# Reading a nanobody interface around Arg54

Look first at Arg54, a positive charge in a loop at the edge of this site. Beside it runs a helix carrying Ile61, Leu64 and Lys65; beyond lie a greasy strand from Leu76 to Met79 and a second helix from Ser87 to Gly95. What should a binder place against each?

The target is a metal transporter from Bacteroidales, possibly one domain of it. The binder is a nanobody, numbered sequentially along the chain shown. Nobody has made or tested any of these proteins: structures and effects on binding alike are computed.

Target sequence: MKSILIVEDDITFGMMLKTWLSKKGFQVSSVSTIARAQKYIEVQTVDLILSDLRLPDQEGIDLLKWMNKEQIAIPLIIMTGYADIQSAVQAIKLGAGDI

Starting design: QVQLQESGGGLVQAGGSLRLSCAASERISDRFAVGWFRQGPGKEREFAAAIILADDSTYYADSVKGRFTISRDNDKNTVYLQMNSLKPDDTAVYYCAAASSYLVRGDKITLIPDYWGQGTQVTVSS

Here is the predicted structure of the unmutated complex.
Amino acid sequence: MKSILIVEDDITFGMMLKTWLSKKGFQVSSVSTIARAQKYIEVQTVDLILSDLRLPDQEGIDLLKWMNKEQIAIPLIIMTGYADIQSAVQAIKLGAGDI
Amino acid sequence: QVQLQESGGGLVQAGGSLRLSCAASERISDRFAVGWFRQGPGKEREFAAAIILADDSTYYADSVKGRFTISRDNDKNTVYLQMNSLKPDDTAVYYCAAASSYLVRGDKITLIPDYWGQGTQVTVSS
Repeated sequence: MKSILIVEDDITFGMMLKTWLSKKGFQVSSVSTIARAQKYIEVQTVDLILSDLRLPDQEGIDLLKWMNKEQIAIPLIIMTGYADIQSAVQAIKLGAGDI
Repeated sequence: QVQLQESGGGLVQAGGSLRLSCAASERISDRFAVGWFRQGPGKEREFAAAIILADDSTYYADSVKGRFTISRDNDKNTVYLQMNSLKPDDTAVYYCAAASSYLVRGDKITLIPDYWGQGTQVTVSS
């Protein structure tokens, strides 16, 4: 079962996305800050990360920079602002095509 | 709704240079990545270059690395593609695209475009 980490501080959108992805057979976890995402990645297996661009503590781009520095090659999707479920599905199909 | 308009295409001899412009009808939020795609005769549309507006990081297809440079102006309404050392194989319709979602893995990017321009023809003669 493929594991997806969602990094999103909008509770409603995060819950909708988690519910939809779980119904598609993914194991889905959600955190609301970049710091929590980093801690999660260090101790848990993650196959794909979906992150908003702007989070309360840092930006999704900062997560990408940290991953590159730490040589973590997990695919990262940046979904900025208002992405709906259908846009997230399309991004996951492109990023998760071989995961 | 953002409208994108490409310009700067034309006919150029091999080894020459062109600068393409992608003008937006309104300021493009820094939440977007902007990229250039191209479609050669009988080929599918393929990625060429992208810039993430949040931090100005840039990404290039292997086929254009070192020859093409993507940039933007200070007012953030226009994105440029400087194309140097052009080859006949660079002949294509070039499309500008803006994407609010994108996938990054290492030095590779995949855009999920929300908006497309109409395209501008680039023809490189031998």

Each step edits the working design, the best so far.

## The first loop and the tip of the third

What happens if aspartate 30 to histidine, in the first loop, is combined with serine 101 to asparagine, in the third?

Prediction: the pair ranks far lower, and the working design stays. Asp30 had formed a salt bridge with the target's Arg54, while Ser101 only grazed Ile78, Met79 and Ala83. The model cannot place the new side chains reliably. Histidine, mostly uncharged at neutral pH, is probably a poorer partner for arginine.

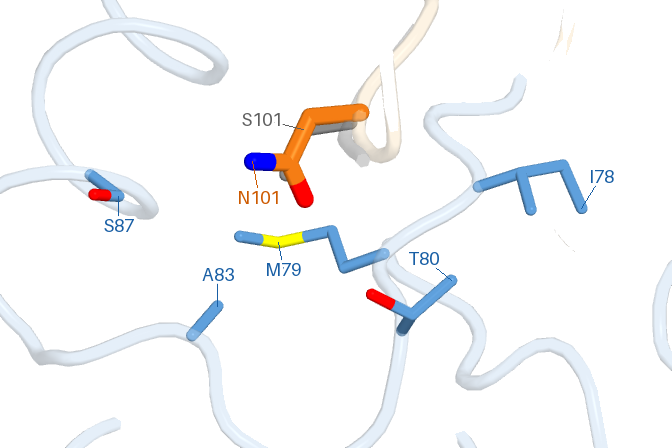
Serine 101 to asparagine near target residues Ile78, Met79, Thr80, Ala83 and Ser87, with the old side chain gray, the new one orange and the target blue. Here and below, any dashes link polar atoms that lie close in one sampled model; a bond that most other predictions lack is treated as absent in the text.

Now take position 30 by itself. Does aspartate 30 to glutamine, similar in character but without the charge, serve as well?

Prediction: this edit is expected to reduce affinity, so it is dropped. The salt bridge to Arg54 is what the old residue offered, and glutamine's own placement is uncertain. A neutral side chain cannot replace that charge pairing, which is the likely reason.

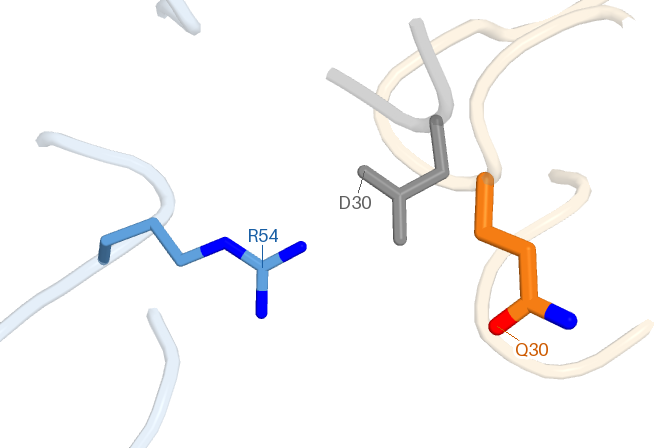
Aspartate 30 to glutamine beside the target's Arg54.

## The far side of the third loop

Two edits come together in the third loop: arginine 105 to glutamine and isoleucine 112 to phenylalanine. Better or worse?

Prediction: the pair is predicted to strengthen binding, and both edits carry forward. Gln105 still rests on Pro75, as arginine did, and its side chain adds a hydrogen bond to the backbone of Ala73. Phe112 keeps Ala91 and gains Ala88, but leaves Gln90 and Leu94; binder Leu103 also loses Gly95. The new hydrogen bond may help, though the two edits are not separated.

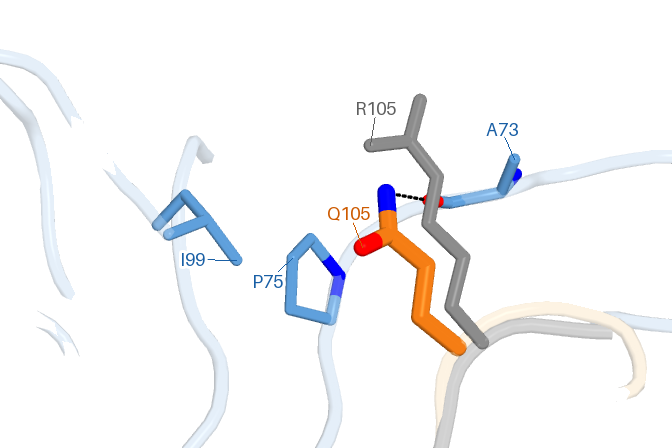
Arginine 105 to glutamine near target residues Ala73, Pro75 and Ile99.

Can the same loop take tyrosine 102 to lysine, glutamine 105 to tyrosine and aspartate 114 to asparagine at once?

Prediction: the trio ranks far lower and is set aside. Tyr102 had covered Ile61 and Ile78 and shared a backbone hydrogen bond with Ile78; Gln105 had held Ala73 and Pro75; Asp114 had no lasting contact. None of the replacements is placed with confidence. A charged lysine is probably a poor substitute for an aromatic ring against two isoleucines.

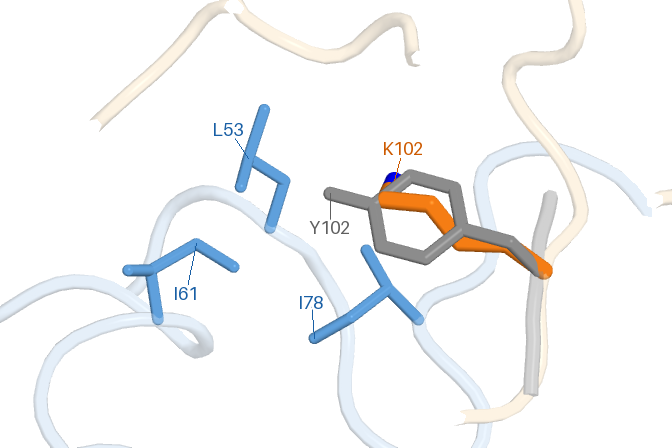
Tyrosine 102 to lysine, laid onto the earlier design's pose, near target residues Leu53, Ile61 and Ile78.

## The second loop and its neighbours

What of alanine 54 to valine and aspartate 55 to glutamine in the second loop, joined by tyrosine 102 to asparagine?

Prediction: binding is predicted to weaken greatly, and the working design is unchanged. Ala54 had only brushed Leu53 and Ile61, whereas Asp55 lay against Ile61 and paired its charge with Lys65. Tyr102 had its two isoleucines. The new poses are too uncertain to read, but small, polar asparagine likely covers those isoleucines less well than tyrosine.

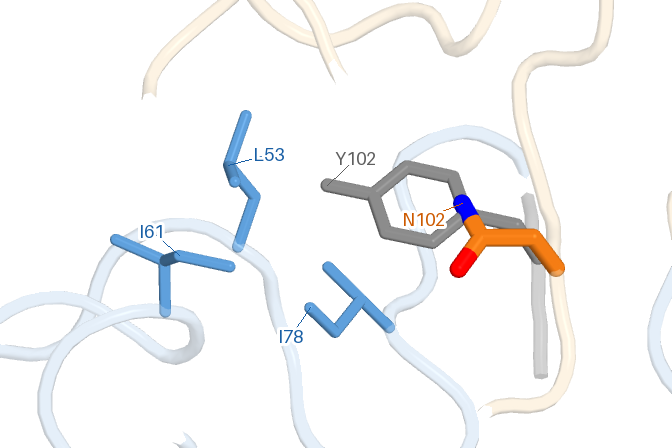
Tyrosine 102 to asparagine near target residues Leu53, Ile61 and Ile78.

Would more aromatic surface help? Consider aspartate 30 to phenylalanine with isoleucine 52 to phenylalanine.

Prediction: no; the double edit ranks far lower and is not kept. It removes the salt bridge to Arg54 and replaces the isoleucine that sat against Ile61, with no dependable new arrangement. The lost charge at position 30 is a reasonable suspect, but this step cannot apportion blame.

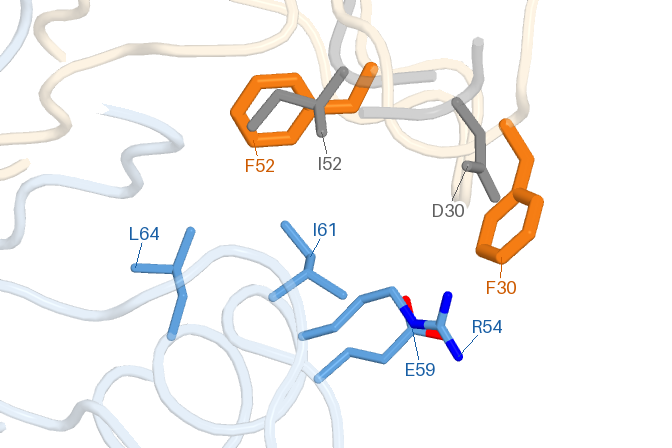
Aspartate 30 to phenylalanine and isoleucine 52 to phenylalanine near target residues Arg54, Glu59, Ile61 and Leu64.

## The third loop, from 99 to 114

How much does a lightly touching residue matter? The edit is serine 101 to glycine, alone.

Prediction: glycine ranks lower, so serine remains. Serine made slight contact with Ile78, Met79 and Thr80; glycine makes slight contact with Ile78 and Asp84. Having no side chain, glycine probably gives up a little useful surface.

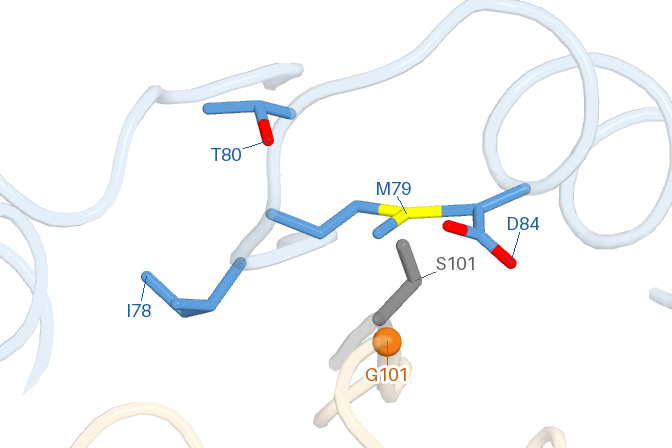
Serine 101 to glycine near target residues Ile78, Met79, Thr80 and Asp84.

Near the loop's end, what does reversing a charge do, aspartate 114 to arginine?

Prediction: this single edit is expected to enhance affinity, and Arg114 joins the working design. Neither residue holds a steady contact with the target. Elsewhere, Leu103 regains Gly95, and Phe112 trades Ala88 for Leu94. A positive charge may simply suit the neighbourhood of the target's acidic Asp84 better than a negative one.

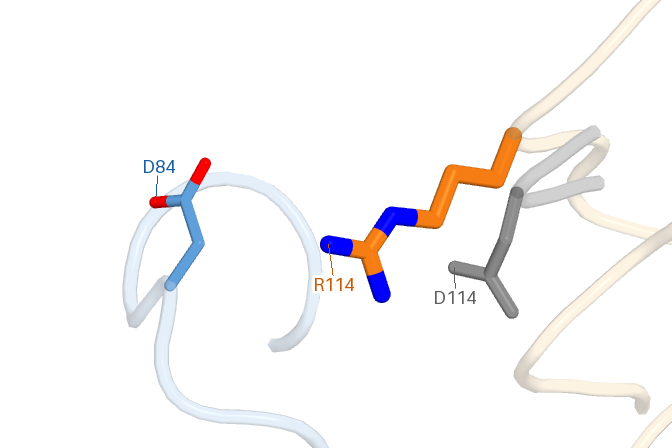
Aspartate 114 to arginine near the target's Asp84.

Next, three edits: alanine 99 to serine, serine 101 to threonine and tyrosine 102 to phenylalanine. What do they do together?

Prediction: the set ranks higher, and all three are carried forward. Position 99 has no steady contact before or after. Thr101 moves from Met79 to Ser87, while Phe102 keeps every contact listed for tyrosine. Threonine's extra methyl group may help at 101, but the improvement belongs to the set.

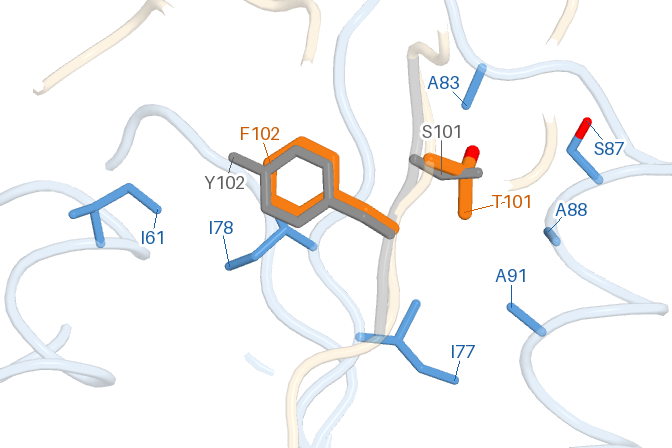
Tyrosine 102 to phenylalanine and serine 101 to threonine near target residues Ile61, Ile77, Ile78, Ala83, Ser87, Ala88 and Ala91.

Could proline stiffen the loops, with serine 29 to proline and phenylalanine 102 to proline?

Prediction: the two prolines are predicted to weaken binding severely, and neither is retained. Ser29 had no steady contact, but Phe102 covered Ile61 and Ile78 and bonded to Ile78 through the backbone. No reliable pose replaces this. Losing the aromatic ring is a likely cost.

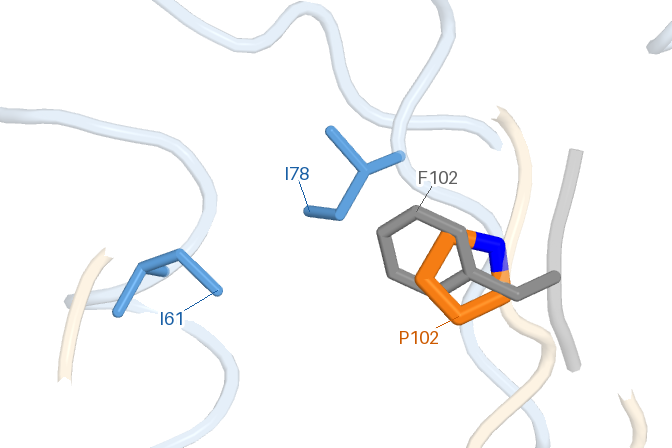
Phenylalanine 102 to proline near target residues Ile61 and Ile78.

Now phenylalanine 102 to tyrosine restores a hydroxyl, while arginine 114 to lysine keeps the positive charge. Does the pair gain anything?

Prediction: binding is predicted to strengthen, and both edits enter the working design. Tyr102 repeats phenylalanine's contacts, and residue 114 shifts from grazing Tyr82 to grazing Ala83. Binder Arg31 loses Leu53 but no longer crowds the like charge of Arg54. That relief may contribute; the contacts do not say which edit matters more.

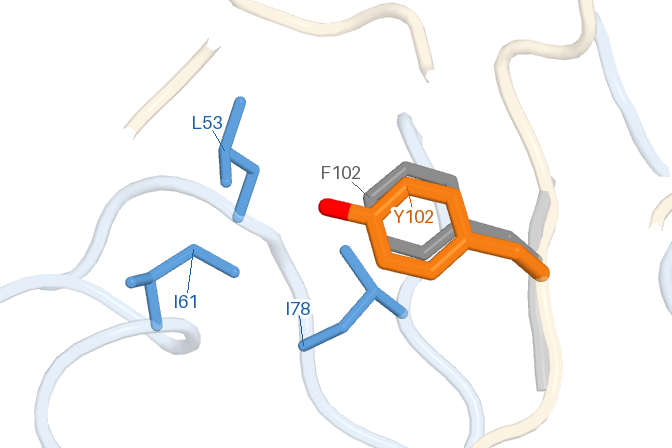
Phenylalanine 102 to tyrosine near target residues Leu53, Ile61 and Ile78.

## Back to the first two loops

Glutamate keeps aspartate's charge on a longer side chain. What if aspartate 30 to glutamate comes with isoleucine 52 to lysine?

Prediction: the combination ranks far lower and is rejected. The old pair supplied the Arg54 salt bridge and the packing on Ile61; the new pair has no trustworthy placement. Putting a charged lysine where isoleucine met isoleucine is a plausible problem, though glutamate's share is unknown.

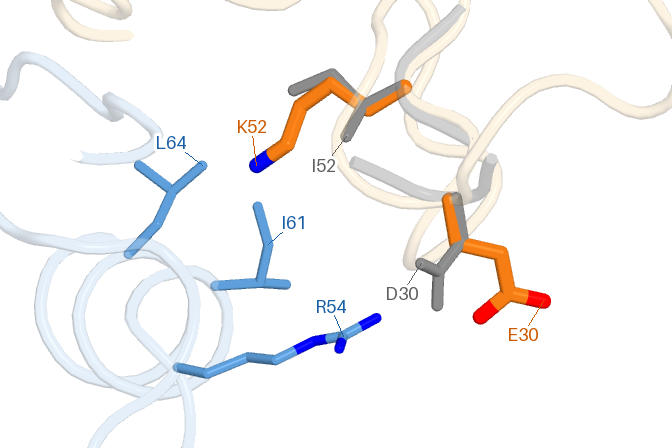
Isoleucine 52 to lysine and aspartate 30 to glutamate, laid onto the earlier design's pose, near target residues Arg54, Ile61 and Leu64.

## The third loop against strand and helix

Is a larger ring better? Here tyrosine 102 to tryptophan accompanies threonine 110 to glutamate.

Prediction: affinity is expected to fall, and the working design stands. Trp102 keeps Ile78 and its backbone bond but exchanges Ile61 for Thr80. Glu110 still leans on Leu94. Ser100 gains backbone hydrogen bonds to Thr80 and Arg31 regains Leu53, yet Asp55 loses Lys65. Tryptophan's bulk may fit less well beside Ile61.

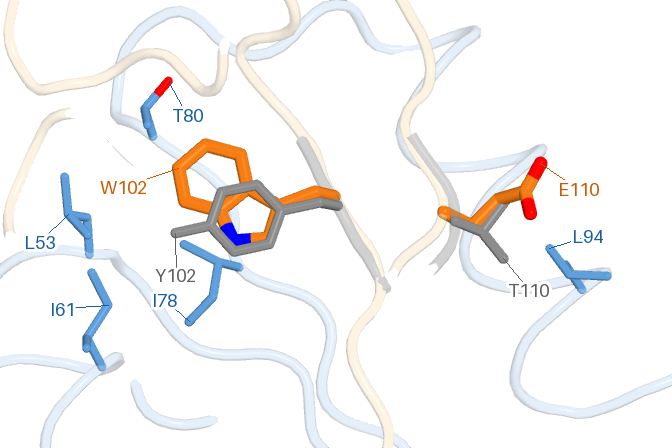
Tyrosine 102 to tryptophan and threonine 110 to glutamate near target residues Leu53, Ile61, Ile78, Thr80 and Leu94.

And a large ring at the other flank, glutamine 105 to tryptophan?

Prediction: tryptophan ranks lower, so glutamine stays. The listed contacts are the same for both: a side-chain hydrogen bond to the backbone of Ala73 and packing on Pro75. They do not explain the drop; the extra bulk is only a possible cause.

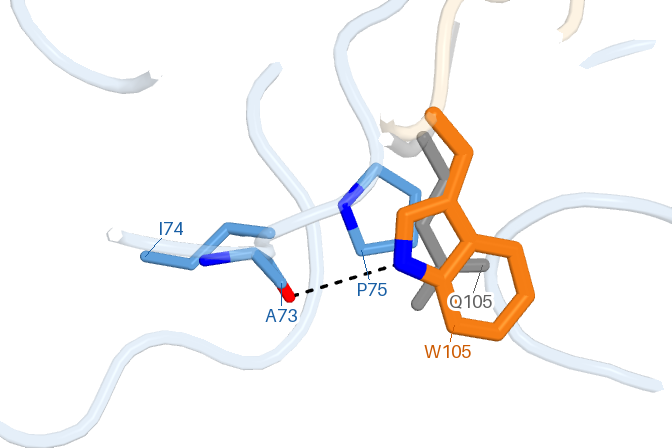
Glutamine 105 to tryptophan near target residues Ala73, Ile74 and Pro75.

What if three positions change: aspartate 55 to arginine, threonine 101 to isoleucine and glutamine 105 to arginine?

Prediction: the trio is predicted to weaken binding greatly, and is discarded, despite many new contacts. Arg55 pairs with Glu59 and Asp62, Ile101 spreads over Ile77, Met79, Ser87, Ala88 and Ala91, and Ser100 gains hydrogen bonds to Thr80 and Tyr82. Against that, Thr101's bond to Asp84, Gln105's to Ala73 and Tyr102's packing on Ile61 disappear. Arg55 also sits near the like charge of Lys65, a plausible penalty.

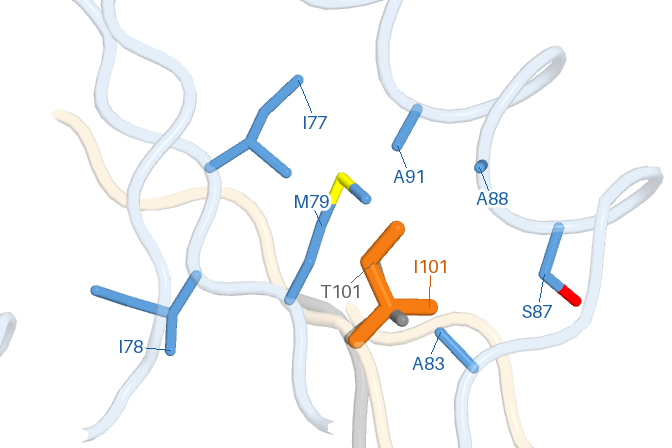
Threonine 101 to isoleucine near target residues Ile77, Ile78, Met79, Ala83, Ser87, Ala88 and Ala91.

Does tyrosine 102 to phenylalanine work here, alongside glutamine 105 to arginine?

Prediction: the pair ranks lower and goes no further. Phe102 again matches tyrosine's contacts. Arg105 packs on Pro75 and Leu94 but loses the hydrogen bond to Ala73, a likely cost, even though Thr101 gains one to Ser87.

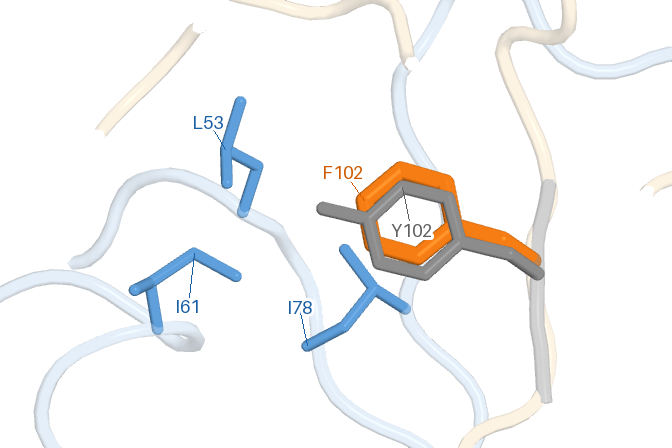
Tyrosine 102 to phenylalanine near target residues Leu53, Ile61 and Ile78.

Finally, can greasier residues pay their way: aspartate 55 to leucine, threonine 101 to isoleucine and lysine 114 to aspartate?

Prediction: these edits are expected to reduce affinity, and the working design holds. Leu55 touches Asp62, Leu64 and Lys65, and Ile101 again covers a broad patch, but Thr101's bond to Asp84 is gone. Ile52 and Tyr102 both lose Ile61. Asp114 now lies near Asp84, where like charges probably repel.

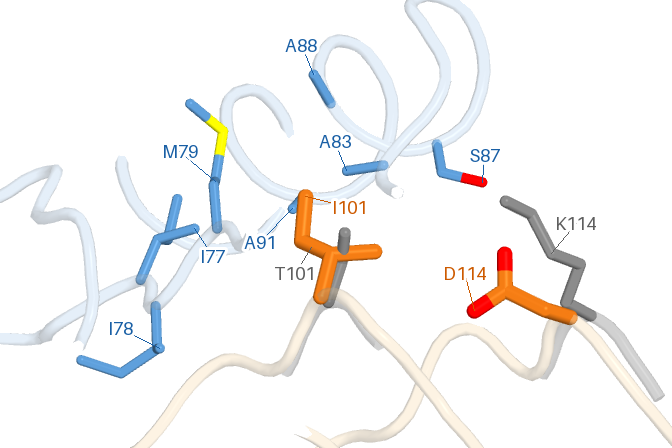
Threonine 101 to isoleucine and lysine 114 to aspartate near target residues Ile77, Ile78, Met79, Ala83, Ser87, Ala88 and Ala91.

## The whole interface

The overall best is the design with Tyr102 and Lys114 restored or introduced together. It also carries Ser99, Thr101, Gln105 and Phe112, and it is predicted to bind far better than the start.

Final design: QVQLQESGGGLVQAGGSLRLSCAASERISDRFAVGWFRQGPGKEREFAAAIILADDSTYYADSVKGRFTISRDNDKNTVYLQMNSLKPDDTAVYYCAASSTYLVQGDKITLFPKYWGQGTQVTVSS

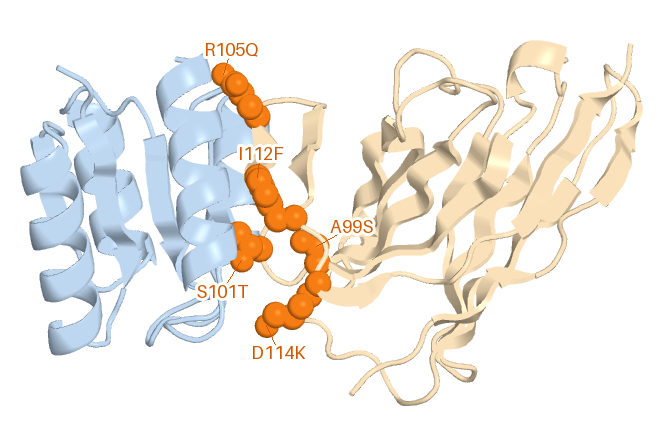
The whole final complex, with the target pale blue, the binder pale orange and the side chains that differ from the start as orange spheres.

## What this target wants from a binder

Opposite Arg54, the predictions favor aspartate at 30: every replacement ranks lower, and glutamine does so alone. Against Ile61, they lean toward isoleucine at 52 and aspartate at 55, though alternatives there were always tested in company.

Position 102 wants an aromatic ring over Ile61 and Ile78. Tyrosine and phenylalanine make the same contacts; tyrosine is in the best design, but no step compares them alone. Lysine, asparagine, proline and tryptophan all appear in lower-ranking combinations.

At 101, small, polar threonine is favored near Ser87 and Asp84; glycine alone ranks lower, and isoleucine's wider packing never comes with a gain. Glutamine suits 105, beside Ala73 and Pro75, and tryptophan alone does not improve on it. Phenylalanine at 112 is promising against the second helix, but it arrived with Gln105. Near Asp84, position 114 favors a positive charge: arginine beats aspartate directly, while lysine's advantage over arginine remains unseparated.

Above all, avoid trading a well-matched charge or hydrogen bond for sheer contact area.